A binder for this site has to cover greasy side chains while also accommodating the charged ones beside them. The target, a DUF3783 domain-containing protein from Clostridium, presents a mostly helical surface where methionines and a tyrosine lie among lysines, an arginine and an aspartate. The binder is a nanobody, with three variable loops (CDR1, CDR2 and CDR3) on a supporting framework. All structures and binding changes here are predicted and scored by computer, with nothing measured at the bench.

Target sequence: MSRPCIIICNFNDKEAKLLKTYGSMMGLKDQIRVNWTNGNTLVKDILEDNISSECEEEIRDRAIIFNDLPNMKVSMFIDNMKKMRIAPAMKAIVTETSINWTLSHLLKNLIEERKAERQGREAKHIEE

Starting nanobody: QVQLQESGGGLVQAGGSLRLSCTTSGRTFGIILLSWFRQAPGEEREFVGAIQWRGGETDYADSVKGRFTISRDNAKNTFYLQMNSLKTEDTAVYYCAALSPDDEDEPLGNAYWGQGTQVTVSS

Computed backbone of the complex, before any changes:
């Protein structure tokens, strides 16, 4: 909880190294790398470096999840990502609600938010 | 392909001010972020602050907020760290750094570093 960091999900090795370099330049050294094979891990467990390789679904969408960072630093990170031409990624901030979700559940909610926005309908949290 | 050189370091009394300069040269049009770091003997390099190349948005470490300001002078290809209300804890070698993603030939992007300039704050 008191861990300023980002969780990067489903990026390839080259993209992950670029994100690490960029984060370091913004004073954000703490990055946690996960992928879809970690889907059953709770966000709170990811934040404690307690990551398992158990999953039930293969969700390969890229995501960046920000934890305990000032809004300005999040905005700067996102803006500079666009300039570095890294593939588009879904974005989330860890909340009191989402910290208790599995990685897969978080990703499904981000996908539904994206779909709802494109269709002009209201997104709803997916229950697990 | 980006060269950085710091200058303006020196000895200053606590409570005083000092302005560091970082002069950029080479392929500077690709720079997206400029940052200042510092390192005291026996310590890890510490983030001080950063400025976005476009838009000029800045961010600072909590330890220097309100005392340090980053700015730039596009006409001189120079970036500054204005340090006010200096404390002995600010004593360190200060480095500027630039992030410049190359074209497709450098997929990891490049961080370029200066050689550093010493700042010593005496009581």

Residues are numbered sequentially along each chain, without an antibody numbering scheme. Each round makes substitutions in the incumbent, the best nanobody so far, and is compared with it.

## Round 1: Glu57→Arg + Pro101→Gln

Glu57→Arg + Pro101→Gln is predicted to be strongly deleterious. In the starting design, Glu57 of CDR2 rests against target Met72 and Met76, near the like charge of target Asp79, while Pro101 of CDR3 grazes target Lys83. Arginine should relieve that repulsion, yet the variant cannot be placed reliably on the target, so no new contacts explain the loss. The starting design remains the incumbent.

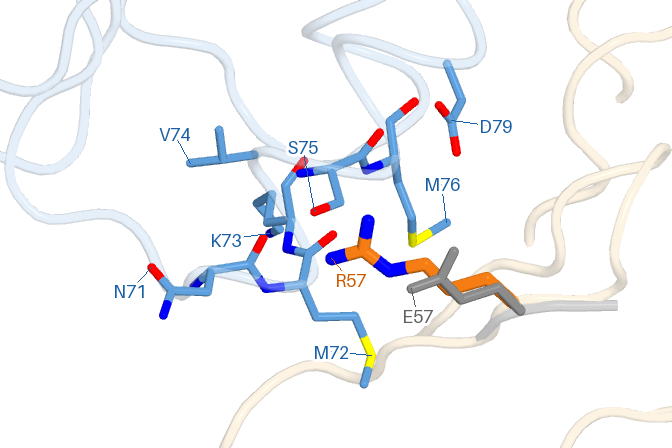
Glu57→Arg is overlaid on the incumbent's pose, with the old side chain gray, the new one orange, and target residues including Met72, Met76 and Asp79 blue. Only one of the repeated predictions is pictured each time, with dashes for its possible hydrogen bonds; the discussion ignores those that don't recur across predictions.

## Round 2: Glu57→Arg + Leu108→Ser

Glu57→Arg + Leu108→Ser is inferior by the score and is dropped. The nanobody sits differently: Arg57 makes a backbone hydrogen bond to target Asn71, and CDR3 position 108 trades target Lys17 for Lys82. Losing the leucine may loosen the original arrangement, but the two substitutions cannot be judged separately.

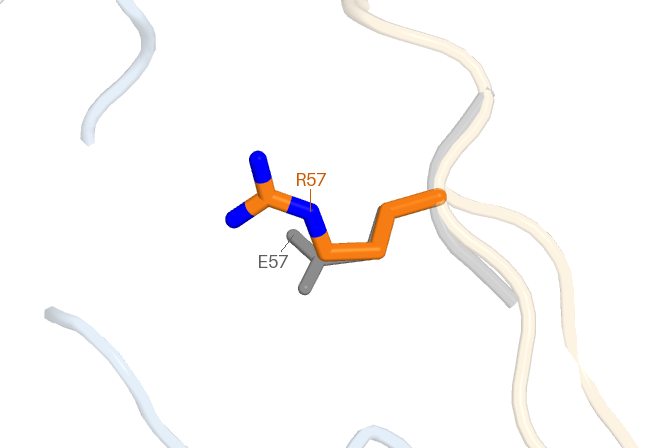
Glu57→Arg is shown with the old binder laid onto the new pose and no target residue near enough to draw.

## Round 3: Leu33→Phe + Asp59→Trp

Together, Leu33→Phe + Asp59→Trp are predicted to diminish binding, and neither is kept. In CDR1, Phe33 retains leucine's contacts with target Tyr22 and Met25 and adds Met26 and Asn80. In CDR2, Trp59 lies against target Met26 and Met76 and hydrogen-bonds to the Met26 backbone, but the salt bridge from Asp59 to target Lys73 is gone. Binder Ser35 also stops packing against target Met25. The added bulk may not repay these losses.

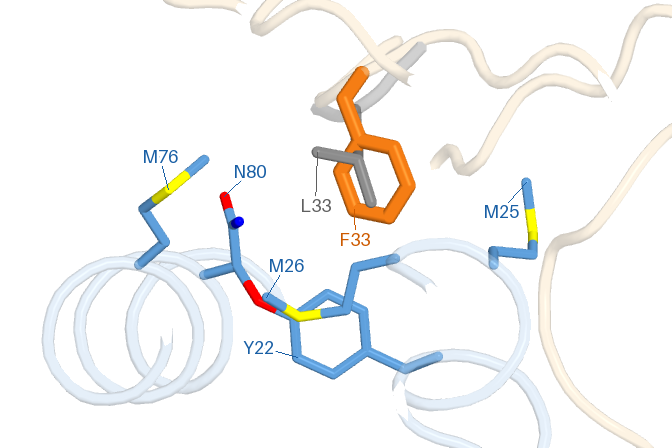
Leu33→Phe appears among target Tyr22, Met25, Met26, Met76 and Asn80.

## Round 4: Ser35→Asn + Leu99→Val

Ser35→Asn + Leu99→Val is computed to be highly unfavorable, so the incumbent stands. Ser35 of CDR1 hydrogen-bonds to the backbone of target Met25, and Leu99 of CDR3 covers target Tyr22 and Met25. The variant has no dependable binding geometry. Plausibly the longer asparagine spoils the hydrogen bond, the shorter valine leaves a gap, or both.

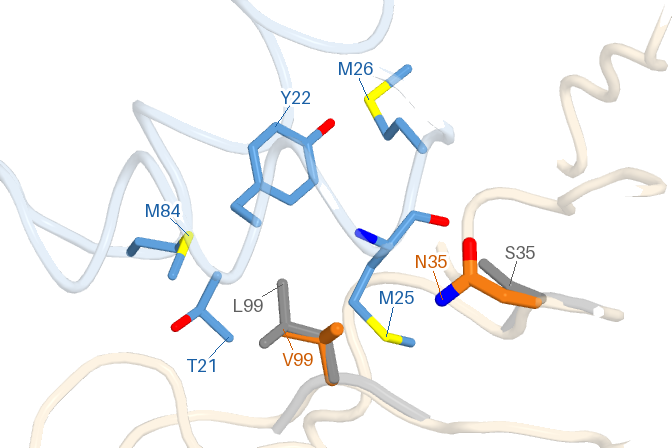
Ser35→Asn + Leu99→Val is overlaid on the incumbent's pose near target Tyr22, Met25 and Met26.

## Round 5: Gly55→Thr

Gly55→Thr is predicted to be neutral and is not adopted. Neither residue at this CDR2 position keeps a steady hold on the target. Elsewhere, binder Pro101 gains contact with target Met84, and one repulsion (binder Glu57 with target Asp79) gives way to another (binder Arg54 with target Lys83). These shifts may roughly cancel.

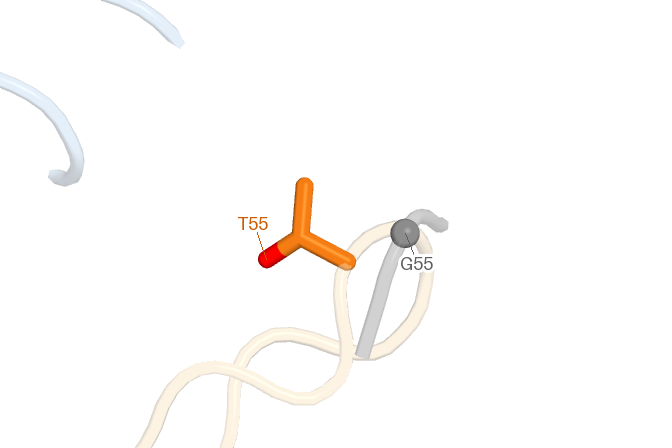
Gly55→Thr is shown with no target residue close enough to draw.

## Round 6: Leu33→Ile + Thr58→Met

By the score, Leu33→Ile + Thr58→Met is level with the incumbent, which stays. Ile33 keeps target Tyr22 and exchanges Met25 for Met26, suggesting that a similarly sized hydrocarbon can do a similar job. Thr58 of CDR2 only brushes target Met72 and Met76, and its replacement makes no lasting contact.

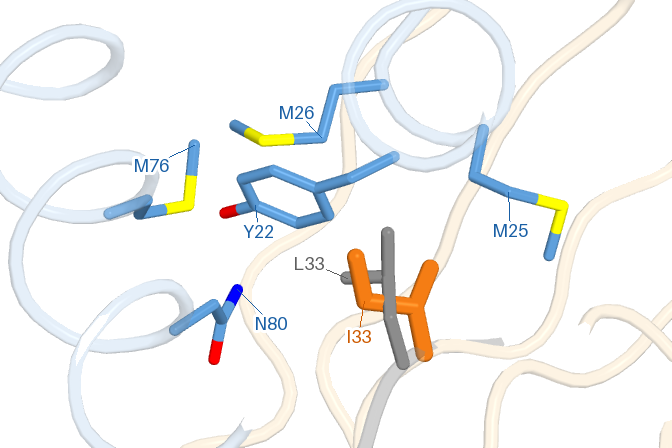
Leu33→Ile is drawn with target Tyr22, Met25, Met26, Met76 and Asn80.

## Round 7: Gln52→Ser

Gln52→Ser leaves predicted binding about the same, and the incumbent is unchanged. Gln52 of CDR2 leans on target Met76 and hydrogen-bonds to its backbone, whereas serine scarcely reaches target Met76 and Asn80. Binder Glu57 also loses its packing on target Met72 and Met76. These contacts seem to be worth little, perhaps because polar side chains must give up water to make them.

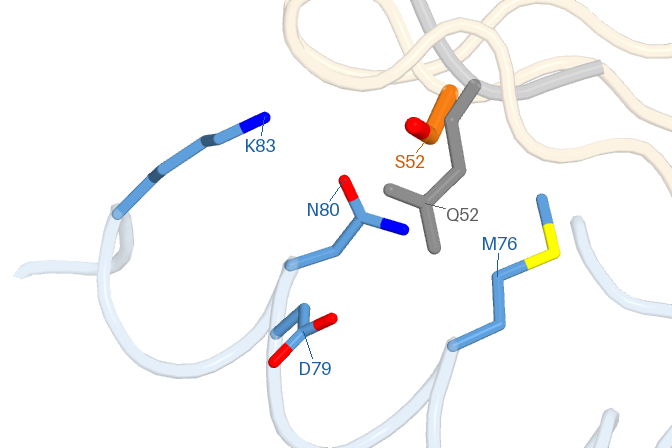
Gln52→Ser faces target Met76, Asp79, Asn80 and Lys83.

## Round 8: Arg54→Asp + Glu57→Arg

Arg54→Asp + Glu57→Arg is predicted to boost binding, and the variant becomes the incumbent. Both substitutions reverse a charge in CDR2. Where Arg54 hardly met target Lys83, Asp54 forms a salt bridge with it. Arg57 keeps the contacts with target Met72 and Met76, adds packing and a hydrogen bond to Ser75, and pairs with Asp79 in a salt bridge.

The likely explanation is that the loop's charges now complement those of the target helix. The credit belongs to the pair, since Arg57 also appeared in two inferior variants with other partners.

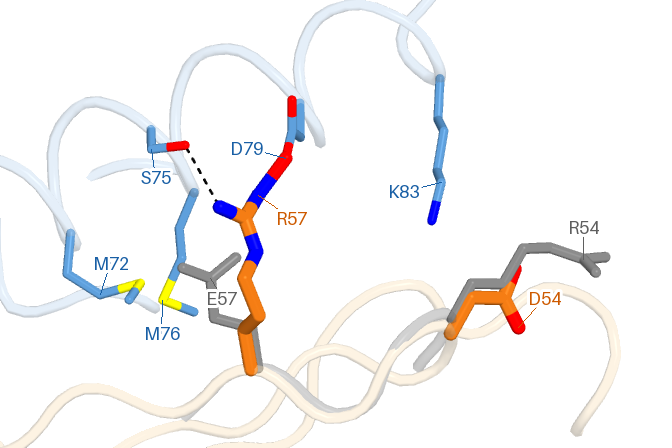
Arg54→Asp + Glu57→Arg is shown beside target Met72, Ser75, Met76, Asp79 and Lys83.

## Round 9: Gln52→Ser + Pro101→Gln

Gln52→Ser + Pro101→Gln is computed to be favorable, and both are carried forward. Ser52 gives up glutamine's packing on target Met76 and its hydrogen bond, which in this incumbent goes to Asn80. Pro101 only skimmed target Lys83, but Gln101 lies against target Arg85 and hydrogen-bonds to the backbones of Lys83 and Arg85. Unlike proline, glutamine can donate hydrogen bonds from both its side chain and its backbone.

Other binder residues adjust: Ile32 moves from target Asn80 and Lys83 to Met84, Leu33 gains target Met26, Glu106 forms a salt bridge with target Lys17, and Arg57 leaves target Met72. Because Ser52 alone was neutral on the starting design, Gln101 is the likelier contributor, although round 1 suggests that its value depends on context.

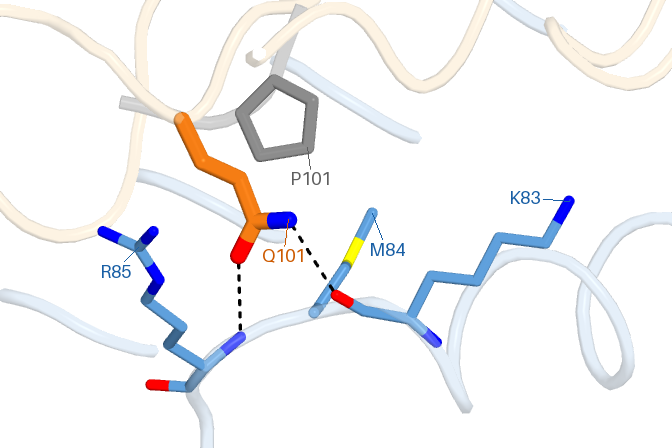
Pro101→Gln is seen alongside target Lys83, Met84 and Arg85.

## Round 10: Ser35→Asp

Ser35→Asp is predicted to diminish binding sharply and is rejected. The serine hydrogen-bonds to the backbone of target Met25, and with aspartate no credible complex emerges. A carboxylate cannot stand in for a hydroxyl as a donor, and it is costly to bury. The neutral asparagine of round 4 was also part of a large loss, so size may matter as well as charge.

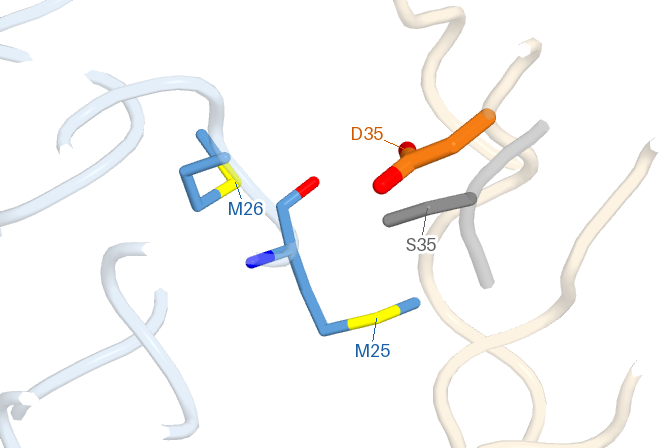
Ser35→Asp is drawn next to target Met25 and Met26.

## Round 11: Asp54→Ser

Asp54→Ser is computed to make little difference, so Asp54 stays. Serine loses the salt bridge and makes only glancing contact with target Lys83, while binder Arg57 and Gln101 gain hydrogen bonds to target Ser75 and Arg85, respectively. Either these compensate or the bridge is worth little. The gain in round 8 may therefore owe more to adding Arg57 or removing Arg54.

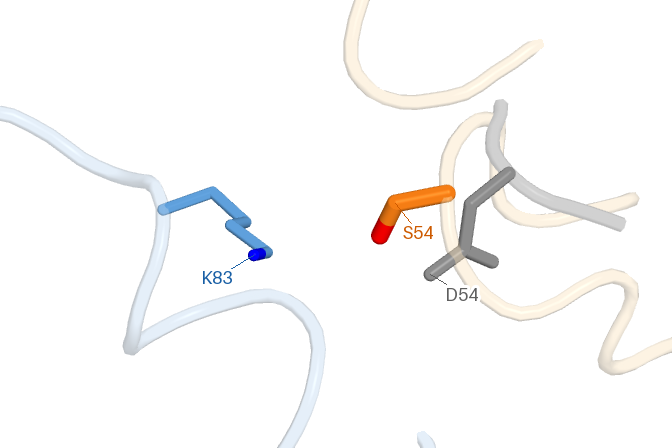
Asp54→Ser is shown opposite target Lys83.

## Round 12: Ser52→Gln + Ala98→Phe

The pair Ser52→Gln + Ala98→Phe is predicted to be deleterious and is set aside. The restored glutamine contacts target Met76 and Asn80 and hydrogen-bonds to the latter. In CDR3, Phe98 touches target Met25 as faintly as alanine did. Binder Ile32 and Arg57 gain contacts with target Asn80 and Ser75, but binder Glu106 loses its bridge to target Lys17. The contacts do not clearly explain the result; one possibility is that the large ring disturbs CDR3.

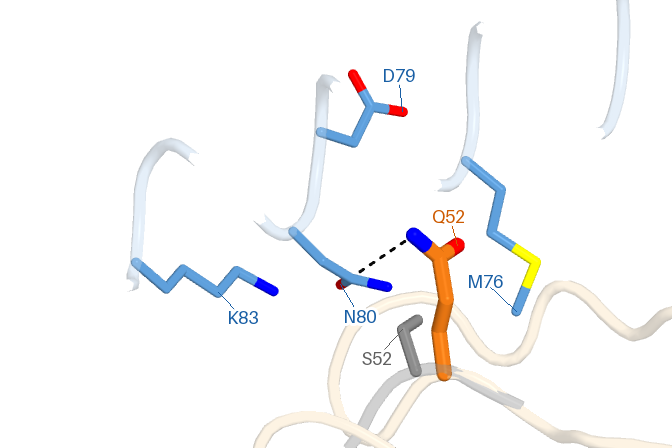
Ser52→Gln appears with target Met76, Asp79, Asn80 and Lys83.

## Round 13: Leu33→Asp + Gly109→Pro

Leu33→Asp + Gly109→Pro is far inferior by the score, and the incumbent holds. Leu33 sits against target Tyr22, Met25 and Met26, while Gly109 of CDR3 just reaches target Leu18. No trustworthy pose is found for the variant. Aspartate would put a charge into a nonpolar patch and proline would restrict the loop's backbone, so either could be responsible.

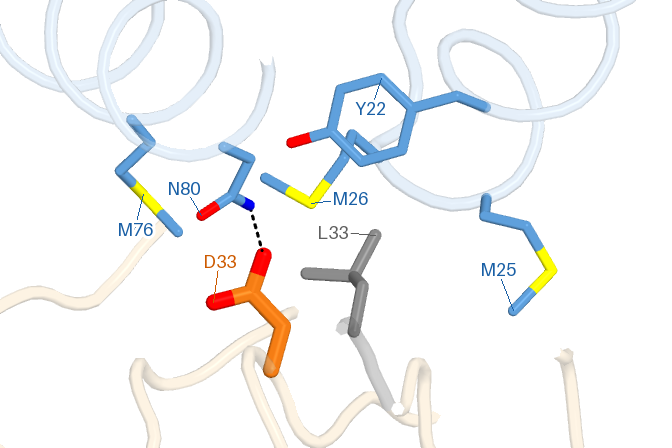
Leu33→Asp is pictured among target Tyr22, Met25, Met26, Met76 and Asn80.

## Round 14: Gly109→Leu

Gly109→Leu is predicted to be beneficial and joins the incumbent. Glycine, having no side chain, made only marginal contact with target Leu18. Leucine nestles against target Leu18, Tyr22 and Met84, probably burying nonpolar surface that was poorly covered.

Binder Trp113 also gains target Met25, and binder Asp103 makes a backbone hydrogen bond to target Arg85. In exchange, binder Leu33 loses target Tyr22, and Gln101 gives up some of its hydrogen bonding to target Lys83 and Arg85. As the only substitution, Leu109 can be credited with the net gain.

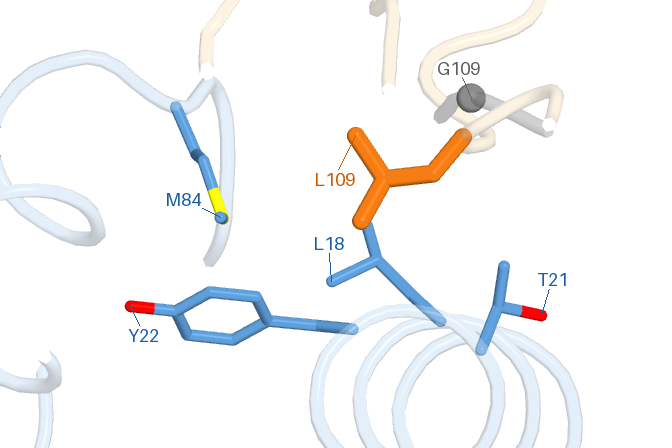
Gly109→Leu is shown with target Leu18, Thr21, Tyr22 and Met84.

## Round 15: Ser100→Val

The predicted effect of Ser100→Val is neutral, and serine is retained. Neither side chain at this CDR3 position engages the target consistently. Binder Ile32 gains target Lys83, while binder Asp103 loses its hydrogen bond to target Arg85. Extra hydrophobicity seems to offer little where it has no target surface to cover.

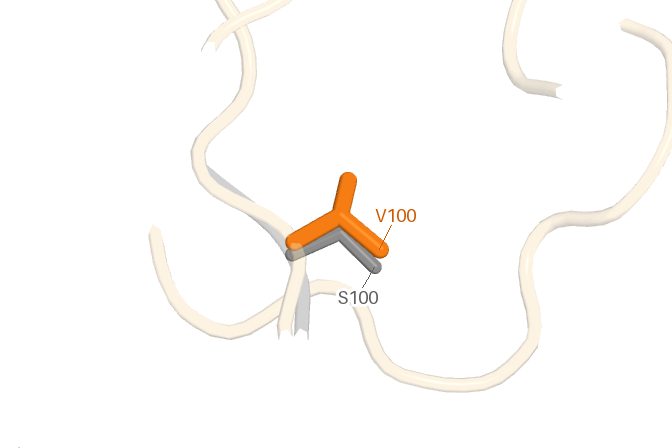
Ser100→Val appears without target residues, as none lies close enough.

## Round 16: Thr58→Ala

Thr58→Ala is neither superior nor inferior by the score and is not kept. Threonine grazes target Met76, and alanine grazes Met72 and Met76. Together with round 6, this suggests that binder position 58 contributes little to the interface.

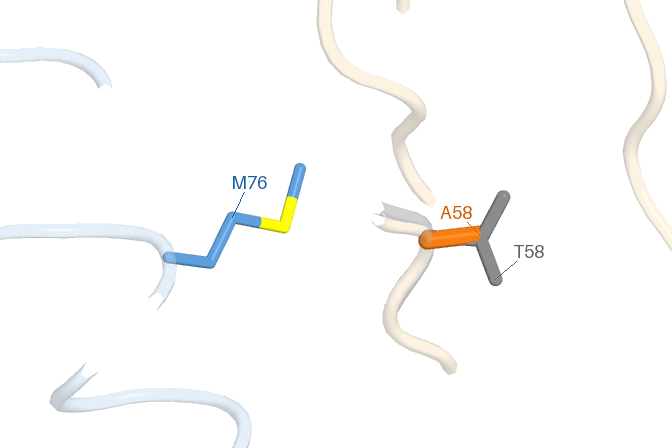
Thr58→Ala is drawn near target Met76.

## Round 17: Ala50→Ile + Ala97→Trp

Ala50→Ile + Ala97→Trp is computed to be severely unfavorable and is discarded. Ala50 of CDR2 lightly touches target Met25 and Met76, and Ala97 of CDR3 sits directly against Met25. The variant yields no reliable pose. Larger side chains probably crowd the space that this methionine occupies, though the blame cannot be divided between them.

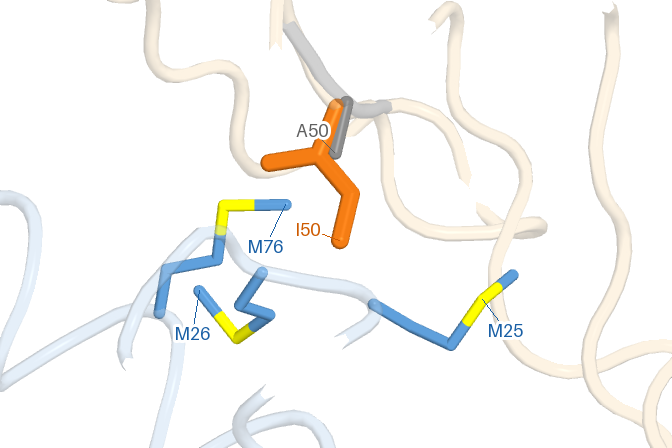
Ala50→Ile is overlaid on the incumbent's pose beside target Met25, Met26 and Met76.

## The resulting design

The best design is the incumbent from round 14, which carries Gln52→Ser + Arg54→Asp + Glu57→Arg + Pro101→Gln + Gly109→Leu. It is far superior to the start by the score, and its interface is predicted with confidence.

Final nanobody: QVQLQESGGGLVQAGGSLRLSCTTSGRTFGIILLSWFRQAPGEEREFVGAISWDGGRTDYADSVKGRFTISRDNAKNTFYLQMNSLKTEDTAVYYCAALSQDDEDEPLLNAYWGQGTQVTVSS

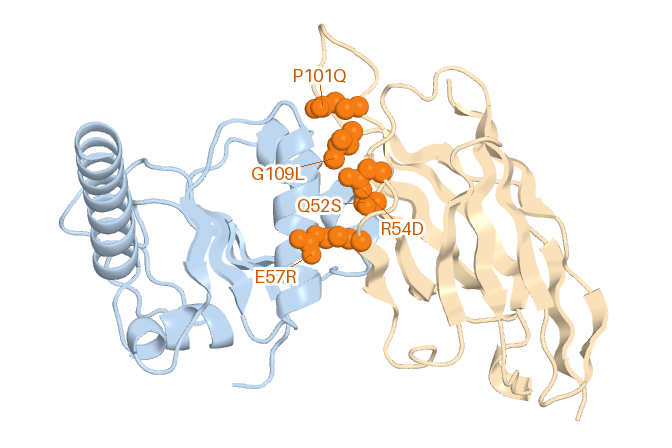
The whole final complex shows the target in pale blue and the binder in pale orange, with side chains that differ from the start as orange spheres.

## What this target wants from a binder

The predictions favor a hydrophobic pocket around target Met25, built from binder Leu33, Ala97, Leu99 and Ala111 and the framework aromatics Phe37, Phe47 and Trp113. Alongside it, they favor a small, uncharged serine at binder position 35 to hydrogen-bond to the target backbone. Leucine at binder position 109 extends the nonpolar cover over target Leu18, Tyr22 and Met84, and binder Ile32 meets target Asn80 and Met84.

Around this core, the favored design pairs binder Arg57 with target Asp79 and binder Asp59 with target Lys73, while binder Gln101 and Asp103 hydrogen-bond to target Arg85. Arg57 and Gln101 are supported only in combination with other substitutions. Binder position 54 accepts aspartate or serine, and positions 55, 58 and 100 tolerate the substitutions tried.

The clearest thing to avoid is aspartate at binder position 35. Paired substitutions also caution against charge at 33, proline at 109, bulk at 50, 97 or 98, a shorter side chain at 99, and trading Asp59 for tryptophan. Overall, the predictions favor preserving the fit around target Met25, adding hydrophobic bulk where there is open nonpolar surface to receive it, and matching the charges at the edge.